The target was a bacterial 3-hydroxyacyl-ACP dehydratase.

Target sequence: MNELRKAIDASATEVLPGTGTGARRYRFSPGFIGFSGHFPGNPILPAIVQIRAVLSLAEEEGGKTLRLAAVRSAKFLAPIRPDEDVSIRYRRRIDSERNLCDATLSVAGKTVAAFQLELAEGEAPR

Starting minibinder sequence: MKTEKEFVAEFYEEFLKGELSEVLTKQLAKGYTVEELKEIIKEKVAKGKEEVKKANISEKTRKVLNELLDDKLEIAMAALSN

Co-folded model of the target and the binder:
């Protein structure tokens, strides 16, 4: 488990159970390592971290190591700031034998990011 | 002399910043091929790893920046696979 993933998992506050779907709430403290230098005086959760959090959530639900086979859509609608209550919801589905994941991040009931990802088993090539 | 936070901020701007689909769409509209973009991204990640290796930063920060570069590479390659 790498340092970024550990920090993301440690920021989880609540798990909402589901089958083929999942949800988790997060609170990224001002000391969360993903804010370091991003950006001075204006901390904003990096886009990379938001996608990694969805992947980590899907891995925990499925009990398998996953990688991104494709990013079909990624929308970033509003910044996520420290100490906000972030809800991540996703739904897995099969489309033409492709393993898809539709995910939504929300703050105060408002969507702040949305992704359509294609997942595959195994570790990402380095 | 730069602080660690100043280095990380500049590193983000140079190596990590960019909306995934918007940046790639803009570069494709300029006439880059998918294969050219893949190579540009790989070269930028490799340069970022060299800068992280040379930097006077904590080992924890070095690990996180390398991990962010790996994640950016994976995400960018996945975005170009559409």
């Amino acid at each position: 488990m790498n340092e970024l993933r550990k920090a993301i998992d440690a920021s989880a506050t609540e798990v909402l159970p589901g089958t083929g779907t999942g949800a988790r709430r997060y609170r990224f403290s001002p000391g969360f390592i993903g804010f370091s230098g991003h950006f001075p005086g204006n901390p904003i959760l990096p886009a990379i971290v938001q996608i990694r959090a969805v992947l980590s959530l899907a891995e925990e639900e499925g009990g398998k190591t996953l990688r991104l086979a494709a990013v079909r859509s990624a929308k970033f609608l509003a910044p996520i700031r420290p100490d906000e209550d972030v809800s991540i919801r996703y739904r897995r589905r099969i489309d033409s034998e492709r393993n898809l994941c539709d995910a939504t991040l929300s703050v105060a009931g408002k969507t702040v990011a949305a992704f359509q990802l294609e997942l595959a088993e195994g570790e990402a090539p380095r | 002399m730069k602080t660690e936070k100043e280095f990380v901020a500049e590193f983000y701007e140079e190596f990590l910043k960019g909306e995934l689909s918007e940046v790639l769409t803009k570069q494709l509209a300029k006439g880059y091929t998918v294969e050219e973009l893949k190579e540009i991204i790989k070269e930028k990640v490799a340069k970022g790893k060299e800068e992280v290796k040379k930097a006077n930063i904590s080992e924890k920060t070095r690990k996180v920046l390398n991990e962010l570069l790996d994640d950016k590479l994976e995400i960018a390659m996945a975005a170009l696979s559409n």

All structures and binding outcomes here were predicted by modelling the interface, not measured.

The first candidate carried K72F+E74R+A78G. In the binder, Lys72 had touched target Ile48, Glu74 had hydrogen-bonded to the backbone of target Leu68, and Ala78 had rested on target Leu68 and Ala70. Versus the starting sequence, this variant was predicted to be much the weaker binder. It had no reliable pose, so contacts could not explain the loss.

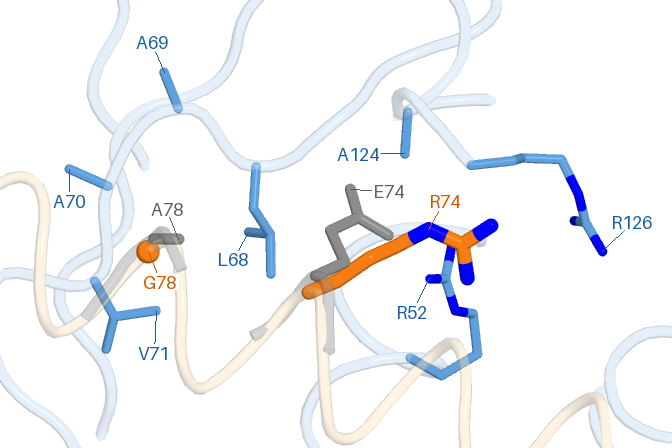
E74R+A78G overlaid on the earlier pose near target Arg52, Leu68 and Ala70, with old side chains gray, new ones orange and target residues blue. Dashes in these pictures mark polar contacts in a single prediction; a bond that most other predictions lack is treated as absent in the text.

In K5E+L16A+N82A, binder Lys5 had grazed target Gly37, Leu16 had leaned on Ile48, and Asn82 had hydrogen-bonded to the Val71 backbone. Predicted affinity diminished versus the starting sequence. Glu5 stayed peripheral, Ala16 hardly reached target Ile48, and Ala82 lacked the hydrogen bond. Either truncation could have accounted for the cost.

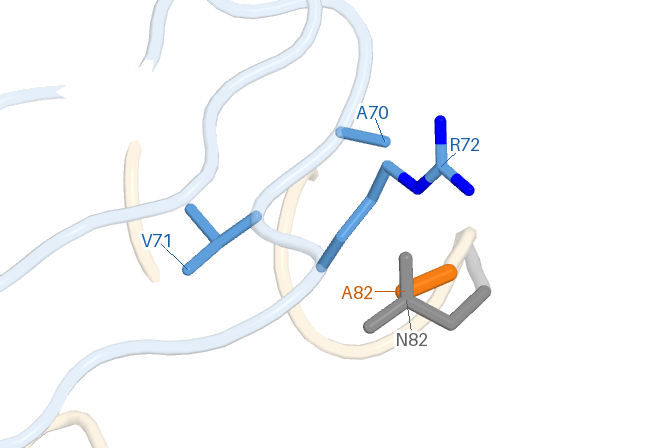
N82A beside target Ala70, Val71 and Arg72.

L65Y+E74M changed binder Leu65, which had no stable partner, and Glu74, which had contacted target Leu68 and Ala124. Modelled engagement of the target intensified, and this candidate became the parent sequence. Tyr65 brushed target Ser36 and Gly37, while Met74 lay against Leu55 and Leu68. Nonpolar contact with these leucines may have offset the lost hydrogen bond, though neither mutation was tested alone.

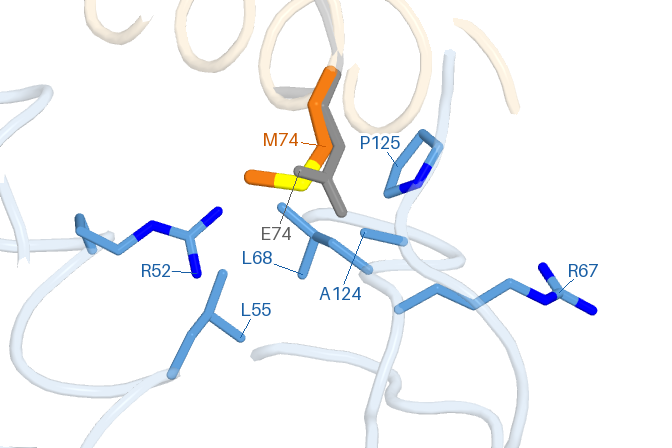
E74M near target Leu55, Leu68 and Ala124.

Next came K60R+A78M. Binder Lys60 had skimmed target Glu3, and Ala78 had made a backbone-to-backbone hydrogen bond with target Val71. In silico, affinity declined steeply relative to the parent sequence. No dependable pose emerged, but such a close approach to the target's strand plausibly left little room for methionine.

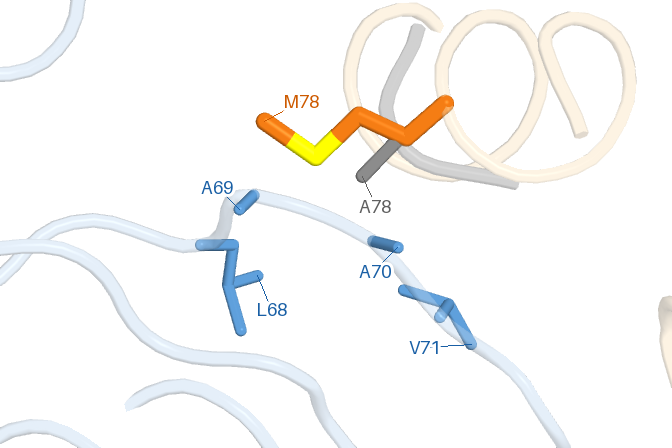
A78M beside target Leu68, Ala70 and Val71.

In Y12Q+Y65F+M74Q, binder Tyr12 had rested on target Gly37, His38 and Pro46, Tyr65 had brushed Ser36, and Met74 had met Leu55 and Leu68. Versus the parent sequence, this was predicted to be a far weaker binder. Gln12 only grazed target Ser36, Phe65 had no steady partner, and Gln74 touched target Leu68 and Ala124. Removing the aromatic ring from the target's loop was a likely contributor.

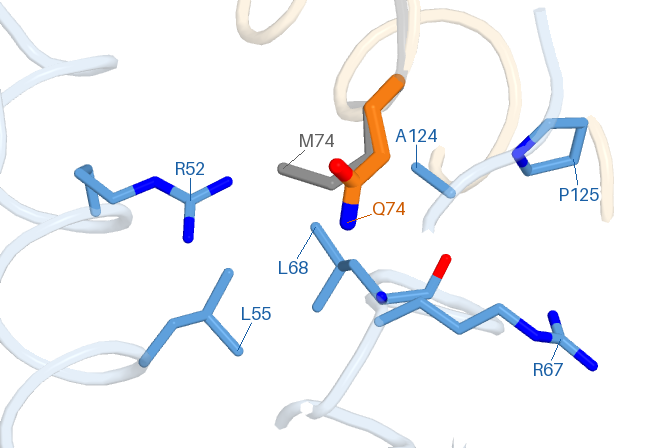
M74Q among target Leu55, Leu68 and Ala124.

V8A+L20P+K60F altered binder Val8, which had touched target Ser36 and Gly37, Leu20, by then without a steady contact, and Lys60, at the edge of target Glu3. Predicted affinity improved, and all three mutations were carried forward. Ala8 kept target Ser36, Pro20 grazed Ala47 and Phe76, and Phe60 covered Glu3 and Ile33. Binder Tyr12 also gained a hydrogen bond to the Ile33 backbone. Added nonpolar contact and a resettled first helix may both have helped.

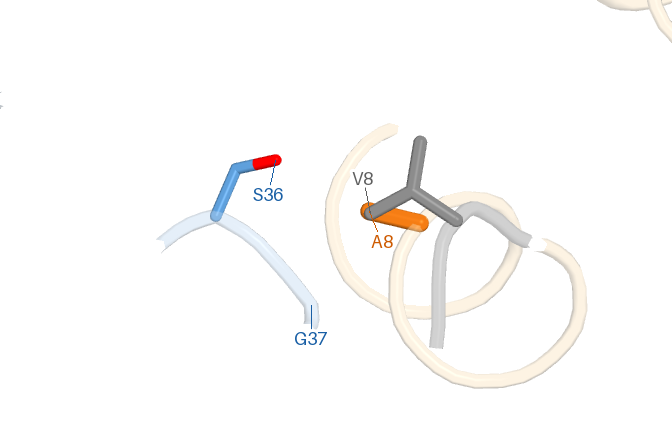
V8A next to target Ser36 and Gly37.

In A9R+V64L+A78L, binder Ala9 had touched target Pro40, Val64 had met Glu3 and Ile33, and Ala78 had sat on Leu68 and Ala70. Computed engagement waned sharply, and the binder could not be placed with confidence. All three side chains grew, so crowding was a reasonable but unconfirmed explanation.

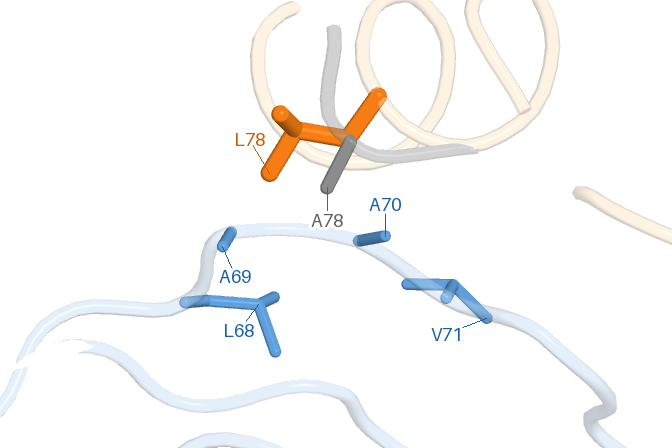
A78L beside target Leu68, Ala70 and Val71.

F60N+E67R+M74Y followed. Binder Phe60 had covered target Ile33, Glu67 had hydrogen-bonded to the backbone of Glu3 and Leu4, and Met74 had touched Leu55 and Leu68. In silico, affinity fell far below that of the parent sequence, with no trustworthy pose. Glutamate suits the exposed amides at the start of a helix, a role that arginine probably could not fill.

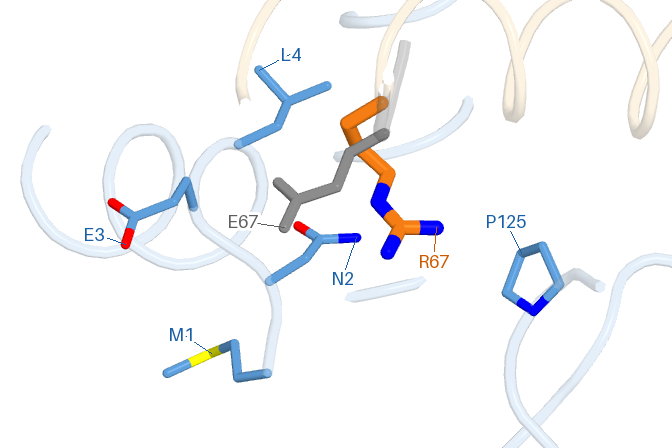
E67R near target Asn2, Glu3 and Leu4.

A8Y+M74D replaced binder Ala8, beside target Ser36, and Met74, beside target Leu55 and Leu68. Against the parent sequence, the variant was expected to bind much more weakly. Tyr8 still touched Ser36, while Asp74 left the leucines for a salt bridge with target Arg126. The new charge pair apparently could not repay that loss or the rearranged hydrogen bonds of binder Tyr12 and Tyr65.

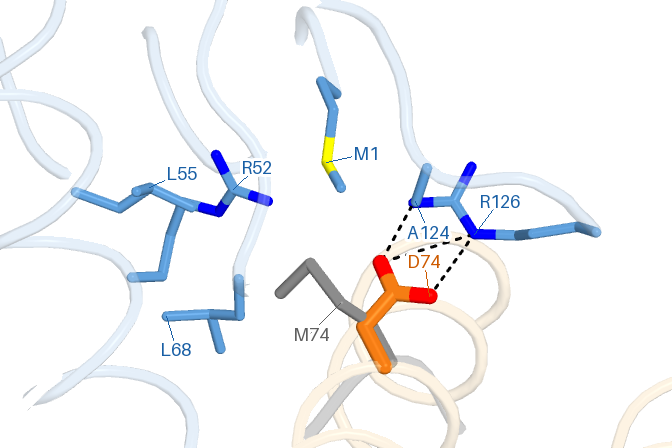
M74D with target Leu55, Leu68 and Arg126.

In E19D+S21V+M74E, binder Glu19 had leaned on target Phe76, Ser21 had skimmed Val71 and Ala74, and Met74 had lain against Leu55 and Leu68. Predicted affinity improved, making this the new parent sequence. Asp19 kept target Phe76, Val21 settled on target Ala74, and the restored Glu74 regained its bond to the target's Leu68 backbone. Binder Leu16 and Pro20 gained contact with target Ile48 and Ala47, respectively. Since both directions of the swap at position 74 had accompanied gains, the benefit may have come from the region around Val21.

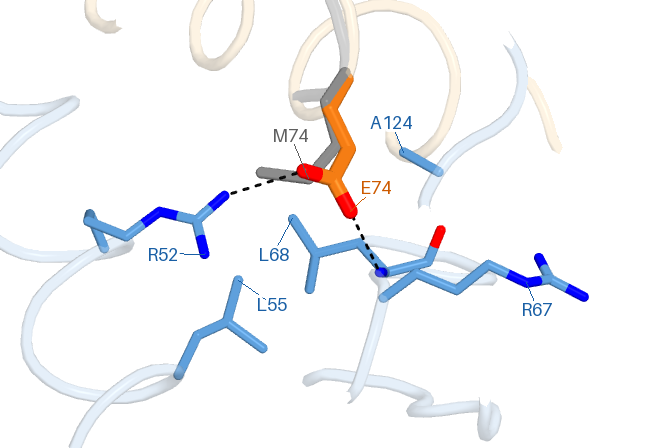
M74E near target Arg52, Leu68 and Ala124.

Y12V+K72E+A78S changed binder Tyr12, which had spanned target Ile33, Gly34, Gly37, His38 and Pro46, along with Lys72 on target Ile48 and Ala78 on the target's strand. Modelled engagement waned greatly. Val12 reached only Gly37 and His38, and Glu72 scarcely met Ile48. Ser78 kept the strand contacts and added a hydrogen bond, suggesting that the damage lay mainly with the other mutations.

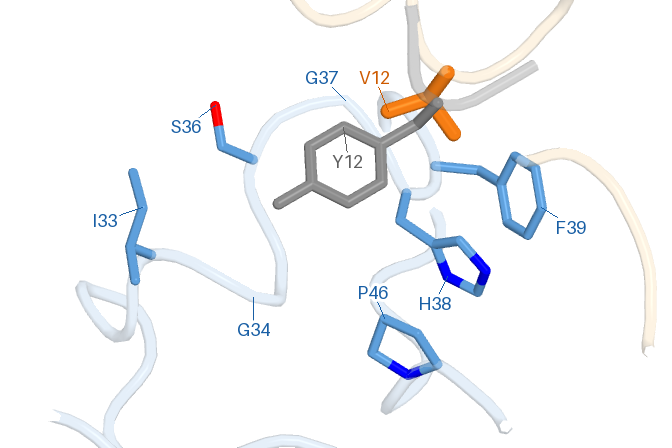
Y12V among target Ile33, Gly37, His38 and Pro46.

In A9T+E67R+N82Y, binder Ala9 had touched target Pro40, Glu67 had held the backbone of Glu3 and Leu4, and Asn82 that of Val71. In silico, affinity declined markedly relative to the parent sequence. The binder adopted another pose, with Thr9 and Arg67 disengaged and Tyr82 against target His38, Ala47, Phe76 and Pro79. Losing hydrogen bonds at separate points along the binder may have released the original arrangement.

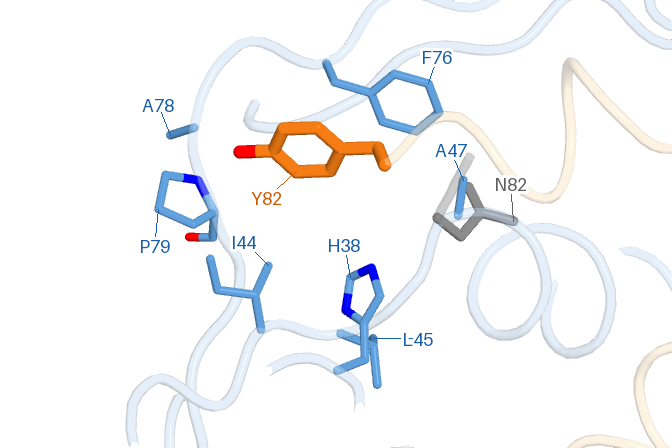
N82Y near target His38, Ala47, Phe76 and Pro79, with the old binder overlaid on the new pose.

A9G+E67S+D71R revisited binder Ala9, on target Pro40, and Glu67, on Glu3 and Leu4, and also changed Asp71, the salt-bridge partner of target Arg52. Versus the parent sequence, it was predicted to be much the weaker binder. In an altered pose, Gly9 and Ser67 lacked stable partners and Arg71 bonded to the backbone of target Ala69. Repulsion from Arg52 probably disfavored the former placement.

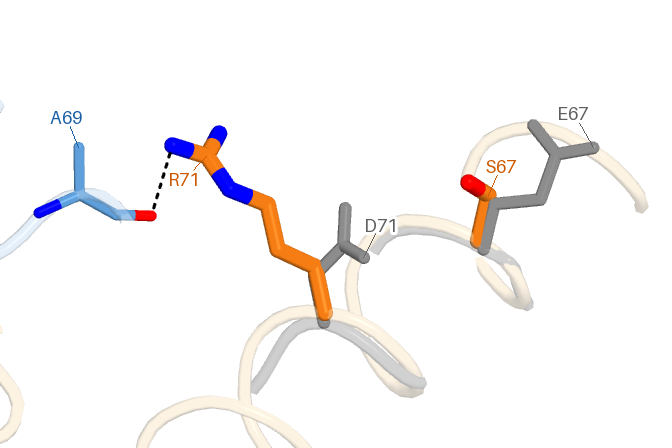
E67S+D71R and target Ala69, with the old binder overlaid on the new pose.

In K17Y+G18W+A78K, binder Lys17 had lain on target Phe39, Gly18 had brushed Ala47, and Ala78 had fitted against Leu68 and Ala70. Computed affinity was greatly diminished. The pose shifted, none of the new residues held a steady contact, and binder Tyr12 lost its bond to target Ile33. Bulk at two formerly small positions may have displaced the binder.

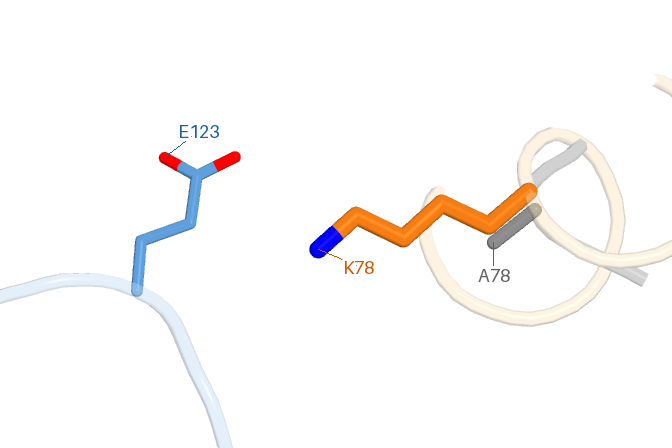
A78K and target Glu123, with the old binder overlaid on the new pose.

E13I+K17R+E74K replaced binder Glu13 and Lys17, both near target Phe39, and Glu74, bonded to the target's Leu68 backbone. Predicted engagement waned severely, leaving no reliable pose to interpret. Lysine's side chain cannot accept a hydrogen bond as glutamate's does, which made the charge reversal one suspect.

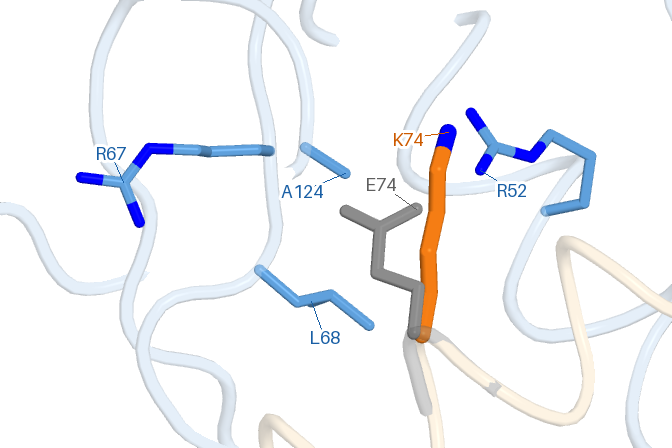
E74K overlaid on the earlier pose near target Arg52, Arg67 and Leu68.

In Y65T+E74D, binder Tyr65 had hydrogen-bonded to target Ser36, and Glu74 to the backbone of target Leu68. In silico, affinity declined relative to the parent sequence. Thr65 made no lasting contact, Asp74 again turned to target Arg126, and binder Tyr12 and Leu16 lost contacts. Both replacements were probably too short to reach the earlier partners.

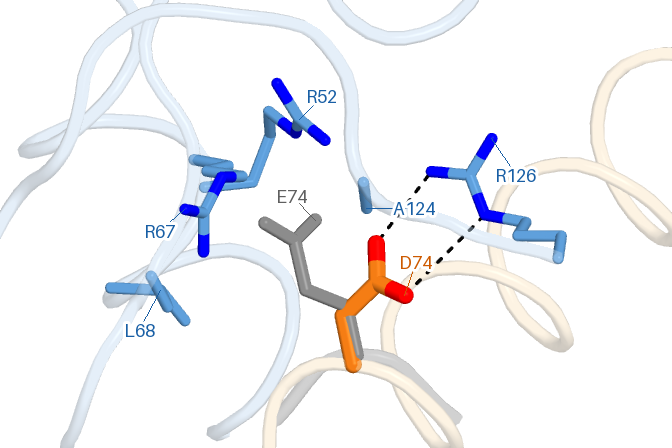
E74D with target Leu68, Ala124 and Arg126.

D19L+K63Q+D71W changed binder Asp19, Lys63 and Asp71, which had met target Phe76, Glu3 and Arg52, respectively. Versus the parent sequence, this candidate was predicted to be the weaker binder. Leu19 added target Ala47, Gln63 kept Glu3, and Trp71 spread across target Ile48, Ile51, Arg52, Leu55 and Leu68. The broader contact seemingly did not make up for the missing salt bridge and the disturbance at binder Tyr12 and Leu16.

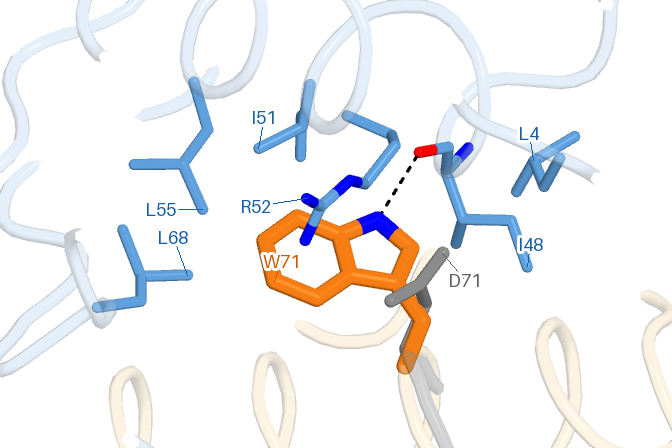
D71W among target Ile48, Ile51, Arg52 and Leu55.

D71E+E74S lengthened the binder's partner for target Arg52 and shortened its link to the backbone of target Leu68. Predicted affinity was much diminished, and no credible pose was found. Keeping the charge at position 71 did not suffice, perhaps because reach mattered at both sites.

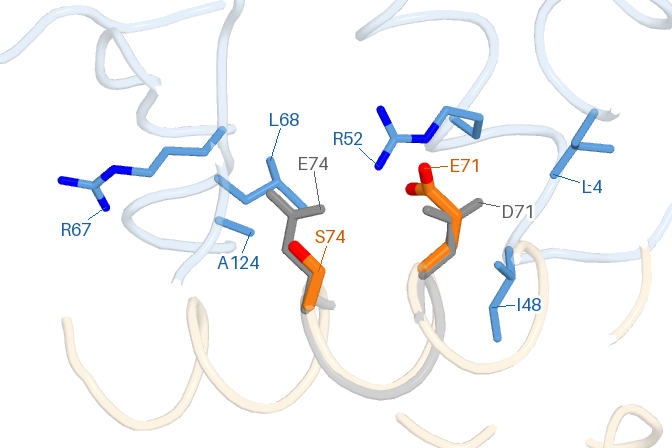
D71E+E74S overlaid on the earlier pose near target Arg52 and Leu68.

In Y12L+D71E, binder Tyr12 had nestled against target Gly37, His38 and Pro46, and Asp71 had paired with Arg52. Modelled engagement waned substantially. The binder lay differently, with Leu12 on target Ile51, Val71 and Phe76, and Glu71 on target Arg67. This suggested that one or both original residues had helped set its orientation.

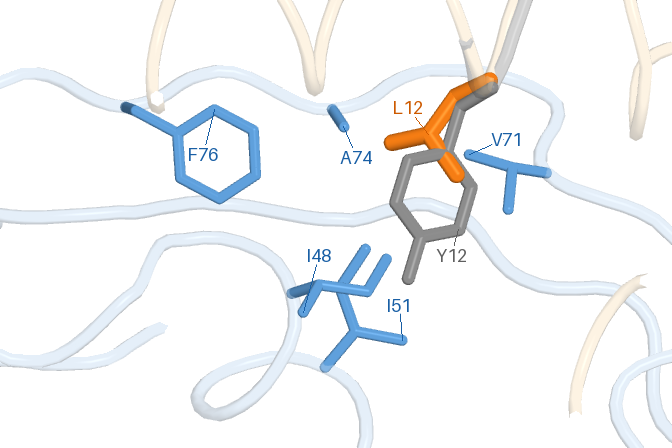
Y12L near target Ile51, Val71 and Phe76, with the old binder overlaid on the new pose.

The best design overall came from the E19D+S21V+M74E candidate and was predicted to bind far better than the start, with a confidently modelled interface. Its net mutations were V8A+E19D+L20P+S21V+K60F+L65Y, position 74 having returned to glutamate.

Final sequence: MKTEKEFAAEFYEEFLKGDPVEVLTKQLAKGYTVEELKEIIKEKVAKGKEEVKKANISEFTRKVYNELLDDKLEIAMAALSN

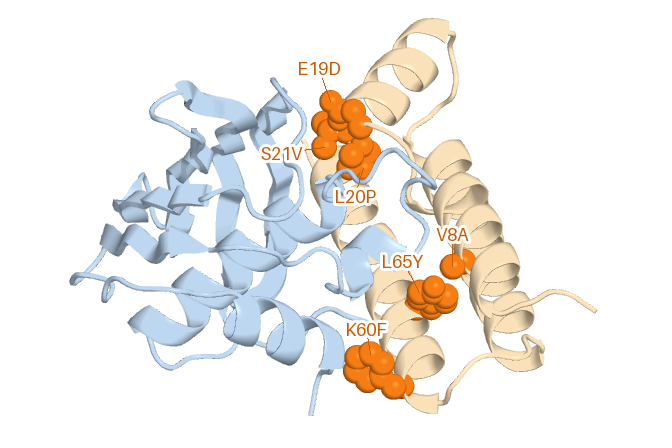
The final complex, with the target pale blue, the binder pale orange and side chains that differ from the start as orange spheres.

Because mutations always came in groups, the preferences at single positions remained inferences. Along the binder's fourth helix, the predictions favored acidic side chains of suitable length: Glu67 for the backbone of target Glu3 and Leu4, Asp71 for target Arg52, and Glu74 for the backbone of target Leu68, with methionine a workable alternative at 74. They also favored a small Ala78 against the target's strand. Nearby, nonpolar Ile75, never varied, met target Ile48 and Ile51, and polar Asn82 bonded to the backbone of target Val71.

Elsewhere, the predictions favored aromatic binder residues around target Ile33 to His38: Tyr12 and Tyr65, which also supplied hydrogen bonds, and Phe60. A small Ala8, Leu16 on target Ile48, and compact Pro20 and Val21 near target Phe76 and Ala74 rounded out the surface. The changes they argued against were positive charge at binder positions 67, 71 or 74, bulk at 78, removal of the Tyr12 ring, and trading the Asp71 salt bridge for a larger nonpolar contact.